Antibody Fv variants against the Escherichia coli glucitol operon activator protein

Target sequence: MVSALITVAVIAWCAQLALGGWQISRFNRAFDTLCQQGRVGVGRSSGRFKPRVVVAIALDDQQRIVDTLFMKGLTVFARPQKIPAITGMHAGDLQPDVIFPHDPLSQNALSLALKLKRG

Starting Fv sequences: VH: QVQLVQSGAEVKKPGASVKVSCKASGYALSKYFLHWVRQAPGQGLEWMGYIYPPSGYTKYNEKFRGKATMTSDTSASTAYMELSSLRSDDTAVYYCARLAVETDSFDYWGQGTTVTVSS VL: DIVMTQSPSTLSASVGDRVTITCKASQDDGGPVAWYQQKPGKAPKLLISDTSTLQSGVPSRFSGSGSGTEFTLTISSLQPDDFATYFCQQMSPNSVTFGQGTKLEIK

The two are predicted to dock like this:
């Protein structure tokens, strides 16, 4: 009885670790693809009891967005996504509260991505 | 609460132009991308382009580049689309639609403006 | 350029039937799909966003699923009010693409 419960807990723990590693690998592959396309600004944002948000943007020599990476959540099922609506726009024209009007964490992550690439 | 109200139906002759308006209420026009979509009689939906009201940035479907001009007046909470050099195949219903960038989808649509081009 | 191909183009079904409409993207860009319902003379109405998220006020008999290049809209028990044309939609960096539409006819 006790050994069976311990065995189940160990299996669940190992599965959790493997899924986390798989998600990190998916993010790293998407990020590497992004870095091949230009200069990359990255912003991370988290809130109290809220999932983390990562926004990355790749810029060309004219400060235009050529590609994006957007990832929201702490779960292993979160997928890397793009923000196609802003692709082609000048980074200086973006207003994070217009891009993510109902998502303060994503707003902050985008704002940081825009600021860090300038420095 | 959120509402997009478009200008009334228009009947035009070939070679004329028309300017369709889209008045936003229940939200700030400056907070969202606004897209234009047309539907020819008996046909599906065809994306025409968008405006980003904070900067006036526009992106057009190549098919409508030079045909459509999209503008906005955030103080009047109104977006506009002007169609020039009208032809009979420009006969369609024209919709404005608000983009939810977080989901890449159109959550609110105007009622549509019928533009009829006939000699 | 992404092409969204819907099947079938026309679907006839009876009240109570389970109905599935398929939308296939020509490329896997990893983007989500939205589904719209359009009744004659009306603007499209958003049913499903982000591939599977049901919009507020939409009956729970509607559901969406899919990934990669293939996405589905399912109506679990067809009602008379569901007579309409349905469109899928995907956004890419340079364009917004709608499927050609599926006209759902009630037998």
């Amino acid at each position: 009885m006790v050994s069976a419960l311990i065995t189940v807990a160990v299996i669940a723990w190992c599965a959790q670790l493997a899924l986390g590693g798989w998600q990190i690998s998916r993010f790293n592959r998407a990020f590497d693809t992004l870095c091949q396309q230009g200069r990359v600004g990255v912003g991370r944002s988290s809130g109290r009891f809220k999932p983390r948000v990562v926004v990355a943007i790749a810029l060309d020599d004219q400060q235009r967005i050529v590609d994006t990476l957007f990832m929201k959540g702490l779960t292993v099922f979160a997928r890397p996504q793009k923000i196609p609506a802003i692709t082609g726009m000048h980074a200086g024209d973006l207003q994070p509260d217009v891009i993510f009007p109902h998502d303060p964490l994503s707003q902050n992550a985008l704002s940081l991505a825009l600021k860090l690439k300038r420095g | 609460q959120v509402q997009l109200v478009q200008s009334g139906a228009e009947v035009k002759k070939p070679g004329a132009s028309v300017k369709v308006s889209c008045k936003a209420s229940g939200y700030a026009l400056s907070k969202y991308f606004l897209h234009w979509v047309r539907q020819a009689p008996g046909q599906g939906l065809e994306w025409m382009g968008y405006i980003y009201p904070p900067s006036g940035y526009t992106k057009y479907n190549e098919k409508f580049r030079g045909k459509a001009t999209m503008t906005s007046d955030t103080s009047a909470s109104t977006a506009y689309m002007e169609l020039s050099s009208l032809r009979s195949d420009d006969t369609a219903v024209y919709y404005c639609a608000r983009l939810a960038v977080e989901t890449d989808s159109f959550d609110y649509w105007g009622q549509g403006t019928t533009v009829t081009v006939s000699s | 350029d992404i092409v969204m191909t819907q099947s079938p183009s026309t679907l006839s079904a009876s009240v109570g039937d389970r109905v599935t409409i398929t939308c296939k993207a020509s490329q896997d860009d990893g983007g989500p799909v939205a589904w719209y319902q359009q009744k004659p003379g009306k603007a499209p109405k958003l049913l499903i966003s982000d591939t599977s998220t049901l919009q507020s006020g939409v009956p729970s008999r509607f559901s969406g699923s899919g990934s990669g290049t293939e996405f589905t809209l399912t109506i679990s028990s067809l009602q008379p009010d569901d007579f309409a044309t349905y469109f899928c939609q995907q956004m890419s960096p340079n364009s917004v693409t709608f499927g050609q539409g599926t006209k759902l006819e009630i037998k």

In the starting model, the Fv covered helices and loops between target Pro84 and His102. Binder residues carry the prefix H: (heavy) or L: (light), target residues carry none, and numbering is sequential along each chain. Every structure and binding outcome here was computed, and none was measured.

H:Phe33, H:Tyr52, H:Tyr57 and H:Val101 shared a hydrophobic surface made of Ala85, Met89, Val98 and Ile99. H:Asp104, L:Met91 and L:Pro93 gathered around Pro84. H:Lys31 formed a salt bridge with Asp97, while H:Tyr50, H:Tyr52 and H:Lys59 hydrogen-bonded to the target backbone.

Variant 1. H:p.Tyr32Ala + H:p.Ala100Asp was predicted to bind more tightly than the starting Fv and became the running best. In CDR-H1, H:Tyr32 had rested on Pro101 and hydrogen-bonded to His102, whereas alanine only grazed Val98. Position H:100, in CDR-H3, made no lasting target contact in either form. Elsewhere, H:Tyr57 gained packing against Gly88 and H:Tyr52 lost it against Ile99. Removing the ring may have let the loops settle differently, but the contacts did not clearly explain the gain, and neither substitution was tested alone.

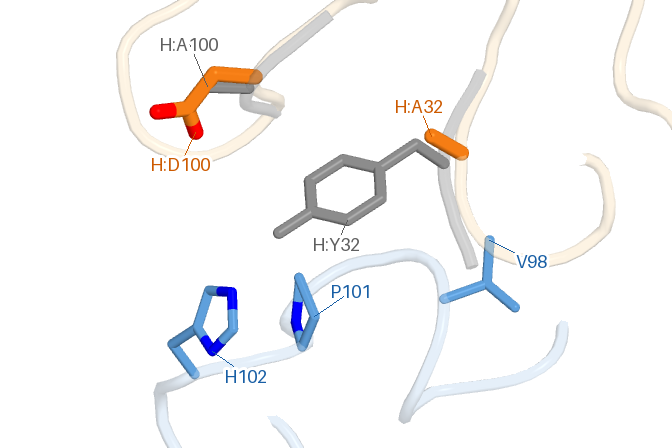
H:p.Tyr32Ala + H:p.Ala100Asp, with old side chains in gray, new ones in orange, and target Val98, Pro101 and His102 in blue. Only one of the repeated predictions is pictured each time, with dashes for its possible hydrogen bonds; the discussion ignores those that don't recur across predictions.

Variant 2. With L:p.Met91Glu, predicted binding was far weaker than for the running best. The CDR-L3 methionine had lain against Pro84 and Ala85, and the glutamate variant could not be placed reliably on the target. One possible cause was the arrival of a negative charge at a patch already occupied by acidic H:Asp104.

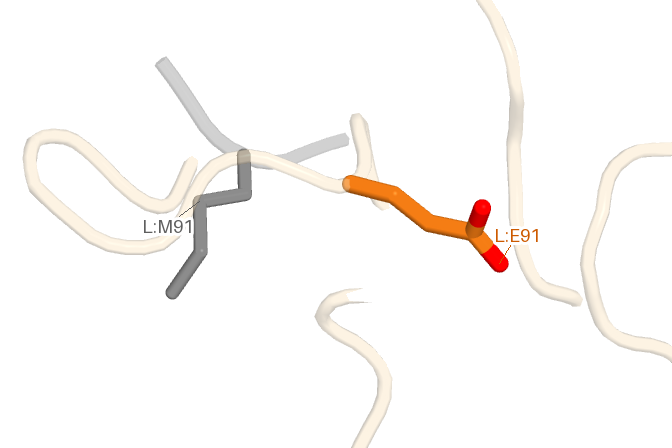
L:p.Met91Glu, with the previous binder superposed on the new pose and no target residue near enough to draw.

Variant 3. H:p.Phe33Tyr + H:p.Leu99Trp + L:p.Ser92Glu + L:p.Pro93Tyr was predicted to bind far more weakly and was dropped. H:Phe33 had covered Ala85, Met89 and Ile99, and L:Pro93 had sat against Pro84 and Thr87. H:Leu99 and L:Ser92 had only brushed Ala85 and Pro84, respectively. No dependable binding geometry emerged. All four replacements were larger, so crowding was plausible, although no single one could be blamed.

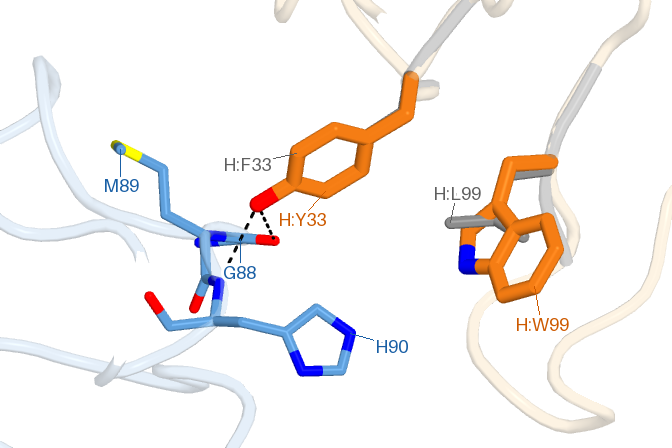
H:p.Phe33Tyr + H:p.Leu99Trp near target Gly88, Met89 and His90, with the previous binder superposed on the new pose.

Variant 4. Predicted binding fell sharply with H:p.Ala32Tyr + H:p.Glu102Ile, and the running best stood. The restored tyrosine again met Pro101. In CDR-H3, isoleucine packed against Phe100, replacing a glutamate that had sat near the like-charged Asp103. H:Lys31, H:Phe33 and H:Tyr52 also gained packing, but H:Tyr57 lost both its packing and its backbone hydrogen bond at Gly88. The favorable-looking local changes did not explain so large a loss. A cost for the ring at H:32 would agree with variant 1, though it could not be separated from the effect of isoleucine.

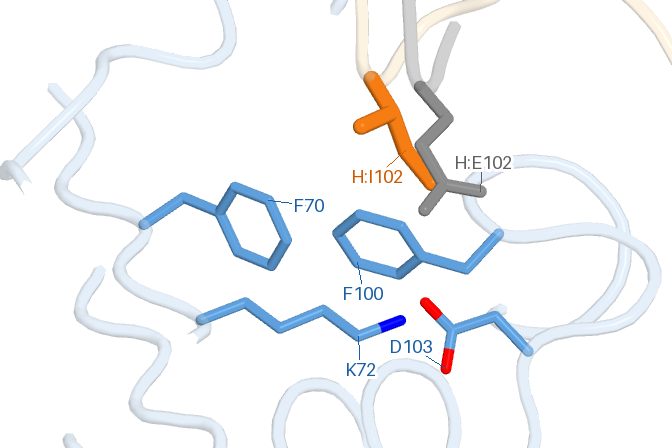
H:p.Glu102Ile with target Phe70, Lys72, Phe100 and Asp103.

Variant 5. H:p.Ser55Tyr + L:p.Pro93Gln gave an Fv predicted to bind far more weakly, so neither substitution was kept. The small CDR-H2 serine had fitted against Asp93, and the proline against Pro84 and Thr87. The new complex was too uncertain for its contacts to be read. Tyrosine may have been too bulky beside Asp93, or glutamine may have altered CDR-L3.

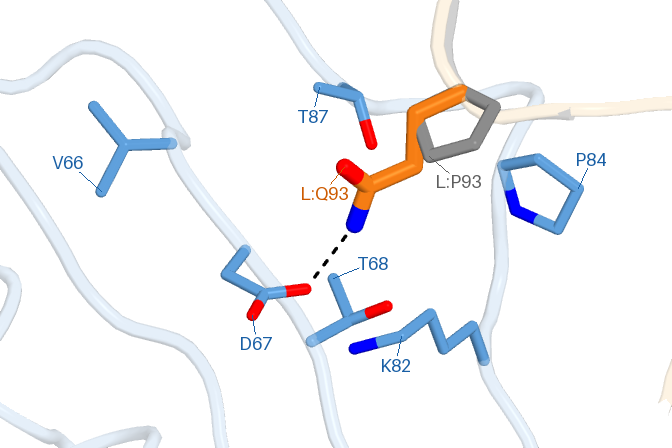
L:p.Pro93Gln with target Asp67, Lys82, Pro84, Thr87 and neighboring residues.

Variant 6. For H:p.Phe33Trp + H:p.Ser55Asn, the prediction was much weaker binding, and the pair was discarded. Both substitutions enlarged residues already in contact with the target, H:Phe33 on the hydrophobic surface and H:Ser55 at Asp93. The variant found no convincing position. Together with variants 3 and 5, this suggested limited room at these sites, although neither was ever changed alone.

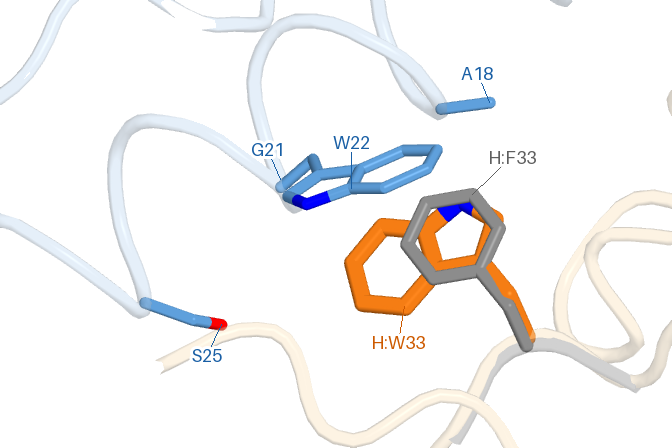
H:p.Phe33Trp near target Ala18, Gly21, Trp22 and Ser25, with the previous binder superposed on the new pose.

Variant 7. H:p.Glu102Pro was predicted to bind more tightly and was carried into the running best. The glutamate had been close to Asp103, whereas proline made light contact with Ile99 and Phe100. H:Tyr57 lost its packing against Gly88. Relief of charge repulsion probably helped, and proline's restricted backbone may have steadied CDR-H3. Removing the same charge had not been enough in variant 4, where isoleucine came with H:Tyr32.

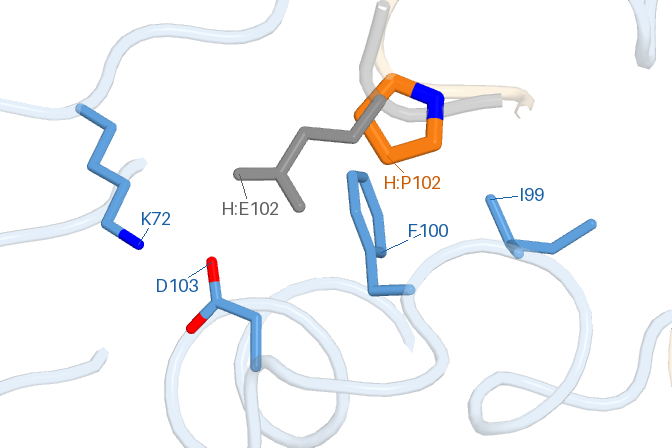
H:p.Glu102Pro with target Lys72, Ile99, Phe100 and Asp103.

Variant 8. H:p.Ser30Thr left predicted binding essentially unchanged, and the running best was retained. Either side chain only skimmed Gln95 and Val98 from CDR-H1, consistent with a tolerant edge position. New packing of H:Phe33 against Ile86 and Val98, and of H:Pro102 against Phe100, brought no evident benefit.

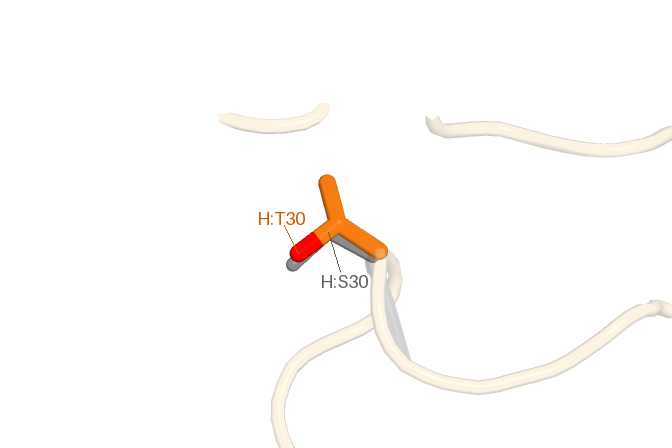
H:p.Ser30Thr, with no target residue near enough to draw.

Variant 9. The combination H:p.Lys31Leu + H:p.Tyr50Leu + H:p.Tyr52Gln + L:p.Met91Leu was predicted to bind far more weakly and was set aside. It removed the lysine paired with Asp97. It also removed H:Tyr52, which had lain against Met89 and Val98 and hydrogen-bonded to the backbone of Asp93 and Gln95. H:Tyr50 had made only glancing contacts in the running best, while L:Met91 had covered Pro84 and Ala85. No trustworthy pose remained. Losing the salt bridge and the H:Tyr52 ring was a likely cause, but the individual costs were unresolved.

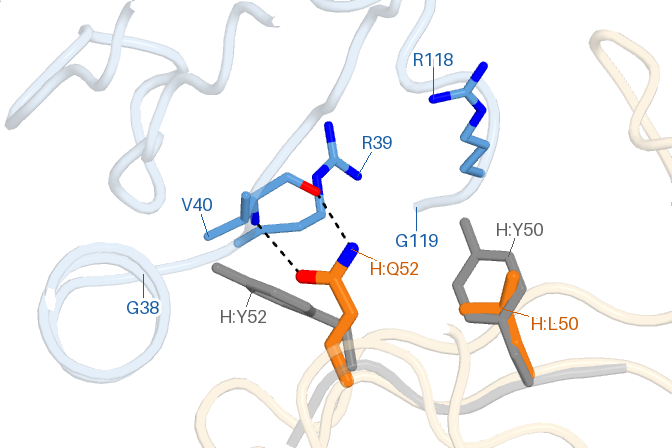
H:p.Tyr52Gln + H:p.Tyr50Leu near target Gly38, Arg39, Val40, Arg118 and Gly119, with the previous binder superposed on the new pose.

Variant 10. With H:p.Ala28Thr + H:p.Ser30Thr + H:p.Asp104Gln + L:p.Met91Glu, the Fv was predicted to bind slightly more tightly and became the running best. Neither threonine added a contact. H:Gln104, in CDR-H3, stayed against Pro84 and gained a hydrogen bond to the Lys82 backbone. L:Glu91 preserved methionine's packing and added a hydrogen bond to the Ala85 backbone. H:Phe33 also settled against Ala85, and H:Pro102 against Phe100 and Pro101. The same glutamate had been very costly in variant 2. Replacing H:Asp104 with a neutral amide may have made its charge acceptable, although the two backgrounds differed elsewhere too.

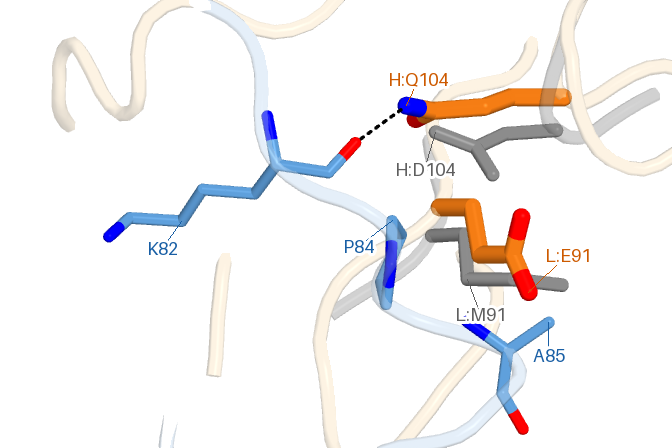
L:p.Met91Glu + H:p.Asp104Gln with target Lys82, Pro84 and Ala85.

Variant 11. H:p.Gln104Asp + L:p.Ser92Asp greatly weakened predicted binding and was not kept. The glutamine bonded to the Lys82 backbone was removed, and a serine at the fringe of Pro84 became acidic. The Fv could not be positioned with confidence. As in variant 2, H:Asp104 and L:Glu91 were present together, now with another carboxylate alongside. This supported the inference that clustered negative charge was poorly tolerated around Pro84.

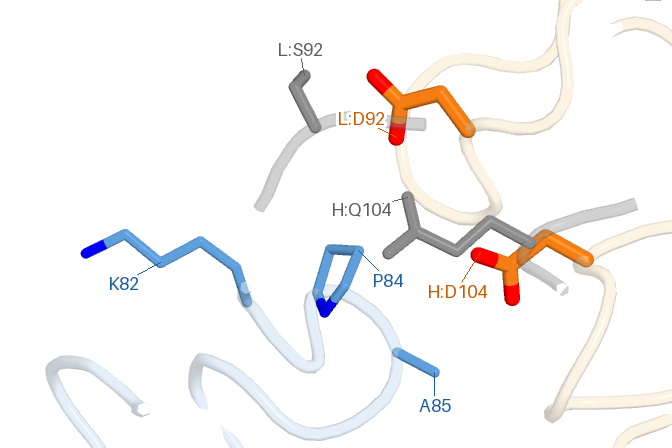
H:p.Gln104Asp + L:p.Ser92Asp with target Lys82, Pro84 and Ala85.

Variant 12. The H:p.Pro102Gly variant was predicted to bind more weakly, so proline stayed. Packing against Phe100 and Pro101 gave way to faint contact with Ile99 and Phe100. H:Pro54 also lost its packing against Gln95, as did L:Pro93 against Pro84. Since glycine is also uncharged, proline appeared to offer more than charge removal, probably nonpolar surface and loop rigidity.

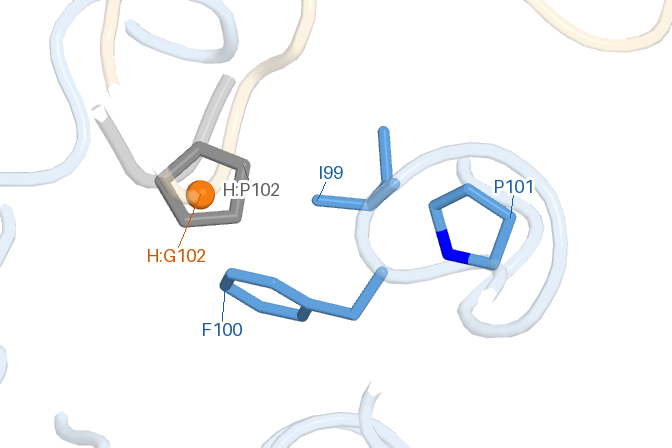
H:p.Pro102Gly with target Ile99, Phe100 and Pro101.

Variant 13. L:p.Pro93Asp was predicted to bind about as tightly as the running best and was not adopted. Aspartate remained against Thr87 and hydrogen-bonded to it, but gave up Pro84 and approached the like-charged Asp67. H:Tyr57 and H:Lys59 lost their backbone hydrogen bonds, and H:Pro102 its packing against Phe100. Gains and losses may have cancelled. Proline was evidently not essential here.

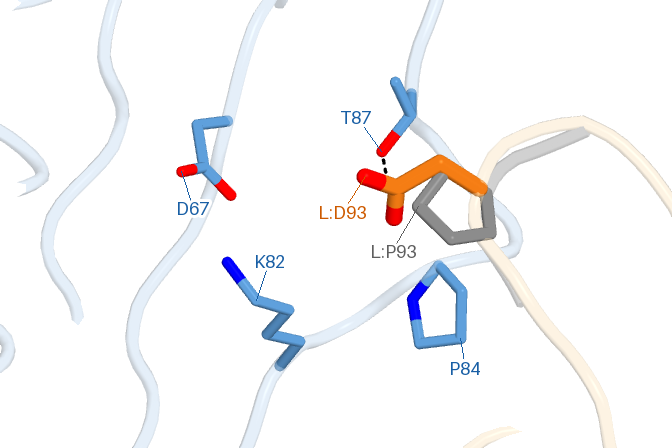
L:p.Pro93Asp with target Asp67, Lys82, Pro84 and Thr87.

Variant 14. After H:p.Gln104Asn + L:p.Glu91Phe, predicted binding was weaker, and the running best was unchanged. Both new residues met Pro84, and phenylalanine also covered Ala85, but the hydrogen bonds to the Lys82 and Ala85 backbone disappeared. Asparagine was probably too short to reach, and the phenyl ring had no polar group to offer. The H:Tyr57 bond to Gly88 was lost as well, along with some packing by H:Pro102 and L:Pro93. The cost could not be divided between the two substitutions.

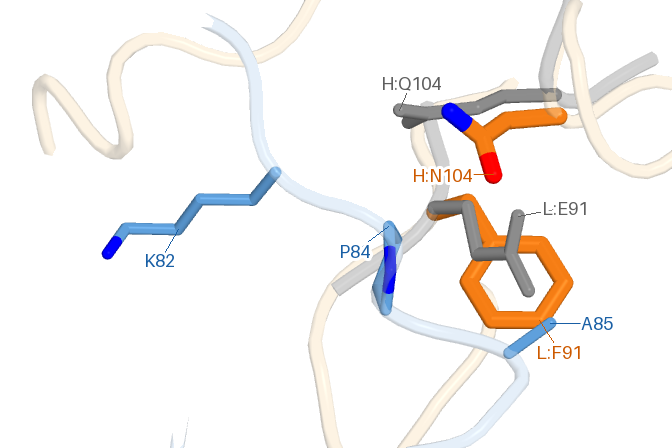
L:p.Glu91Phe + H:p.Gln104Asn with target Lys82, Pro84 and Ala85.

Variant 10 was the best design overall, carrying H:p.Ala28Thr + H:p.Ser30Thr + H:p.Tyr32Ala + H:p.Ala100Asp + H:p.Glu102Pro + H:p.Asp104Gln + L:p.Met91Glu. It was predicted to bind far more tightly than the starting Fv, with an interface modelled at moderate confidence.

Final Fv sequences: VH: QVQLVQSGAEVKKPGASVKVSCKASGYTLTKAFLHWVRQAPGQGLEWMGYIYPPSGYTKYNEKFRGKATMTSDTSASTAYMELSSLRSDDTAVYYCARLDVPTQSFDYWGQGTTVTVSS VL: DIVMTQSPSTLSASVGDRVTITCKASQDDGGPVAWYQQKPGKAPKLLISDTSTLQSGVPSRFSGSGSGTEFTLTISSLQPDDFATYFCQQESPNSVTFGQGTKLEIK

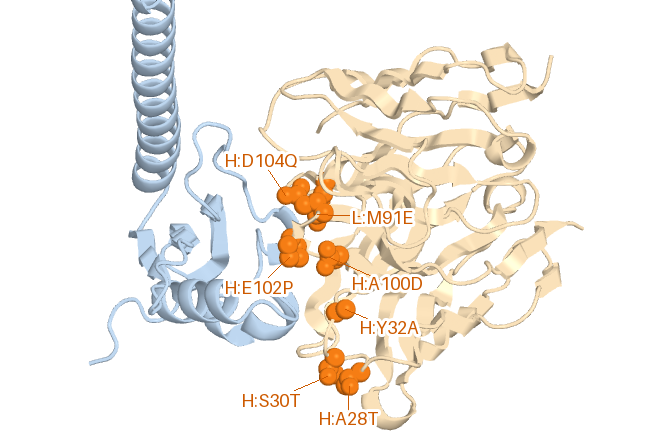
The whole final complex, with the target in pale blue, the binder in pale orange, and side chains that differ from the start as orange spheres.

Against this target, the predictions favored keeping H:Phe33, H:Tyr52, H:Tyr57 and H:Val101 over the hydrophobic surface of Ala85, Met89, Val98 and Ile99. That packing was supported by backbone hydrogen bonds from the CDR-H2 tyrosines and H:Lys59, and by salt bridges from H:Lys31 to Asp97 and L:Asp28 to Arg79. The clearest single preference was proline at H:102, beside Phe100 and Pro101. Around Pro84, the predictions favored polar side chains long enough to reach the target backbone, with H:Gln104 and L:Glu91 as a pair. Alanine at H:32 was favored in company with H:Asp100.

The predictions argued against glutamate or glycine at H:102, and against acids at both H:104 and L:91. On the evidence of combined substitutions only, they also disfavored larger residues at H:33 and H:55, and removing H:Lys31 together with H:Tyr50 and H:Tyr52.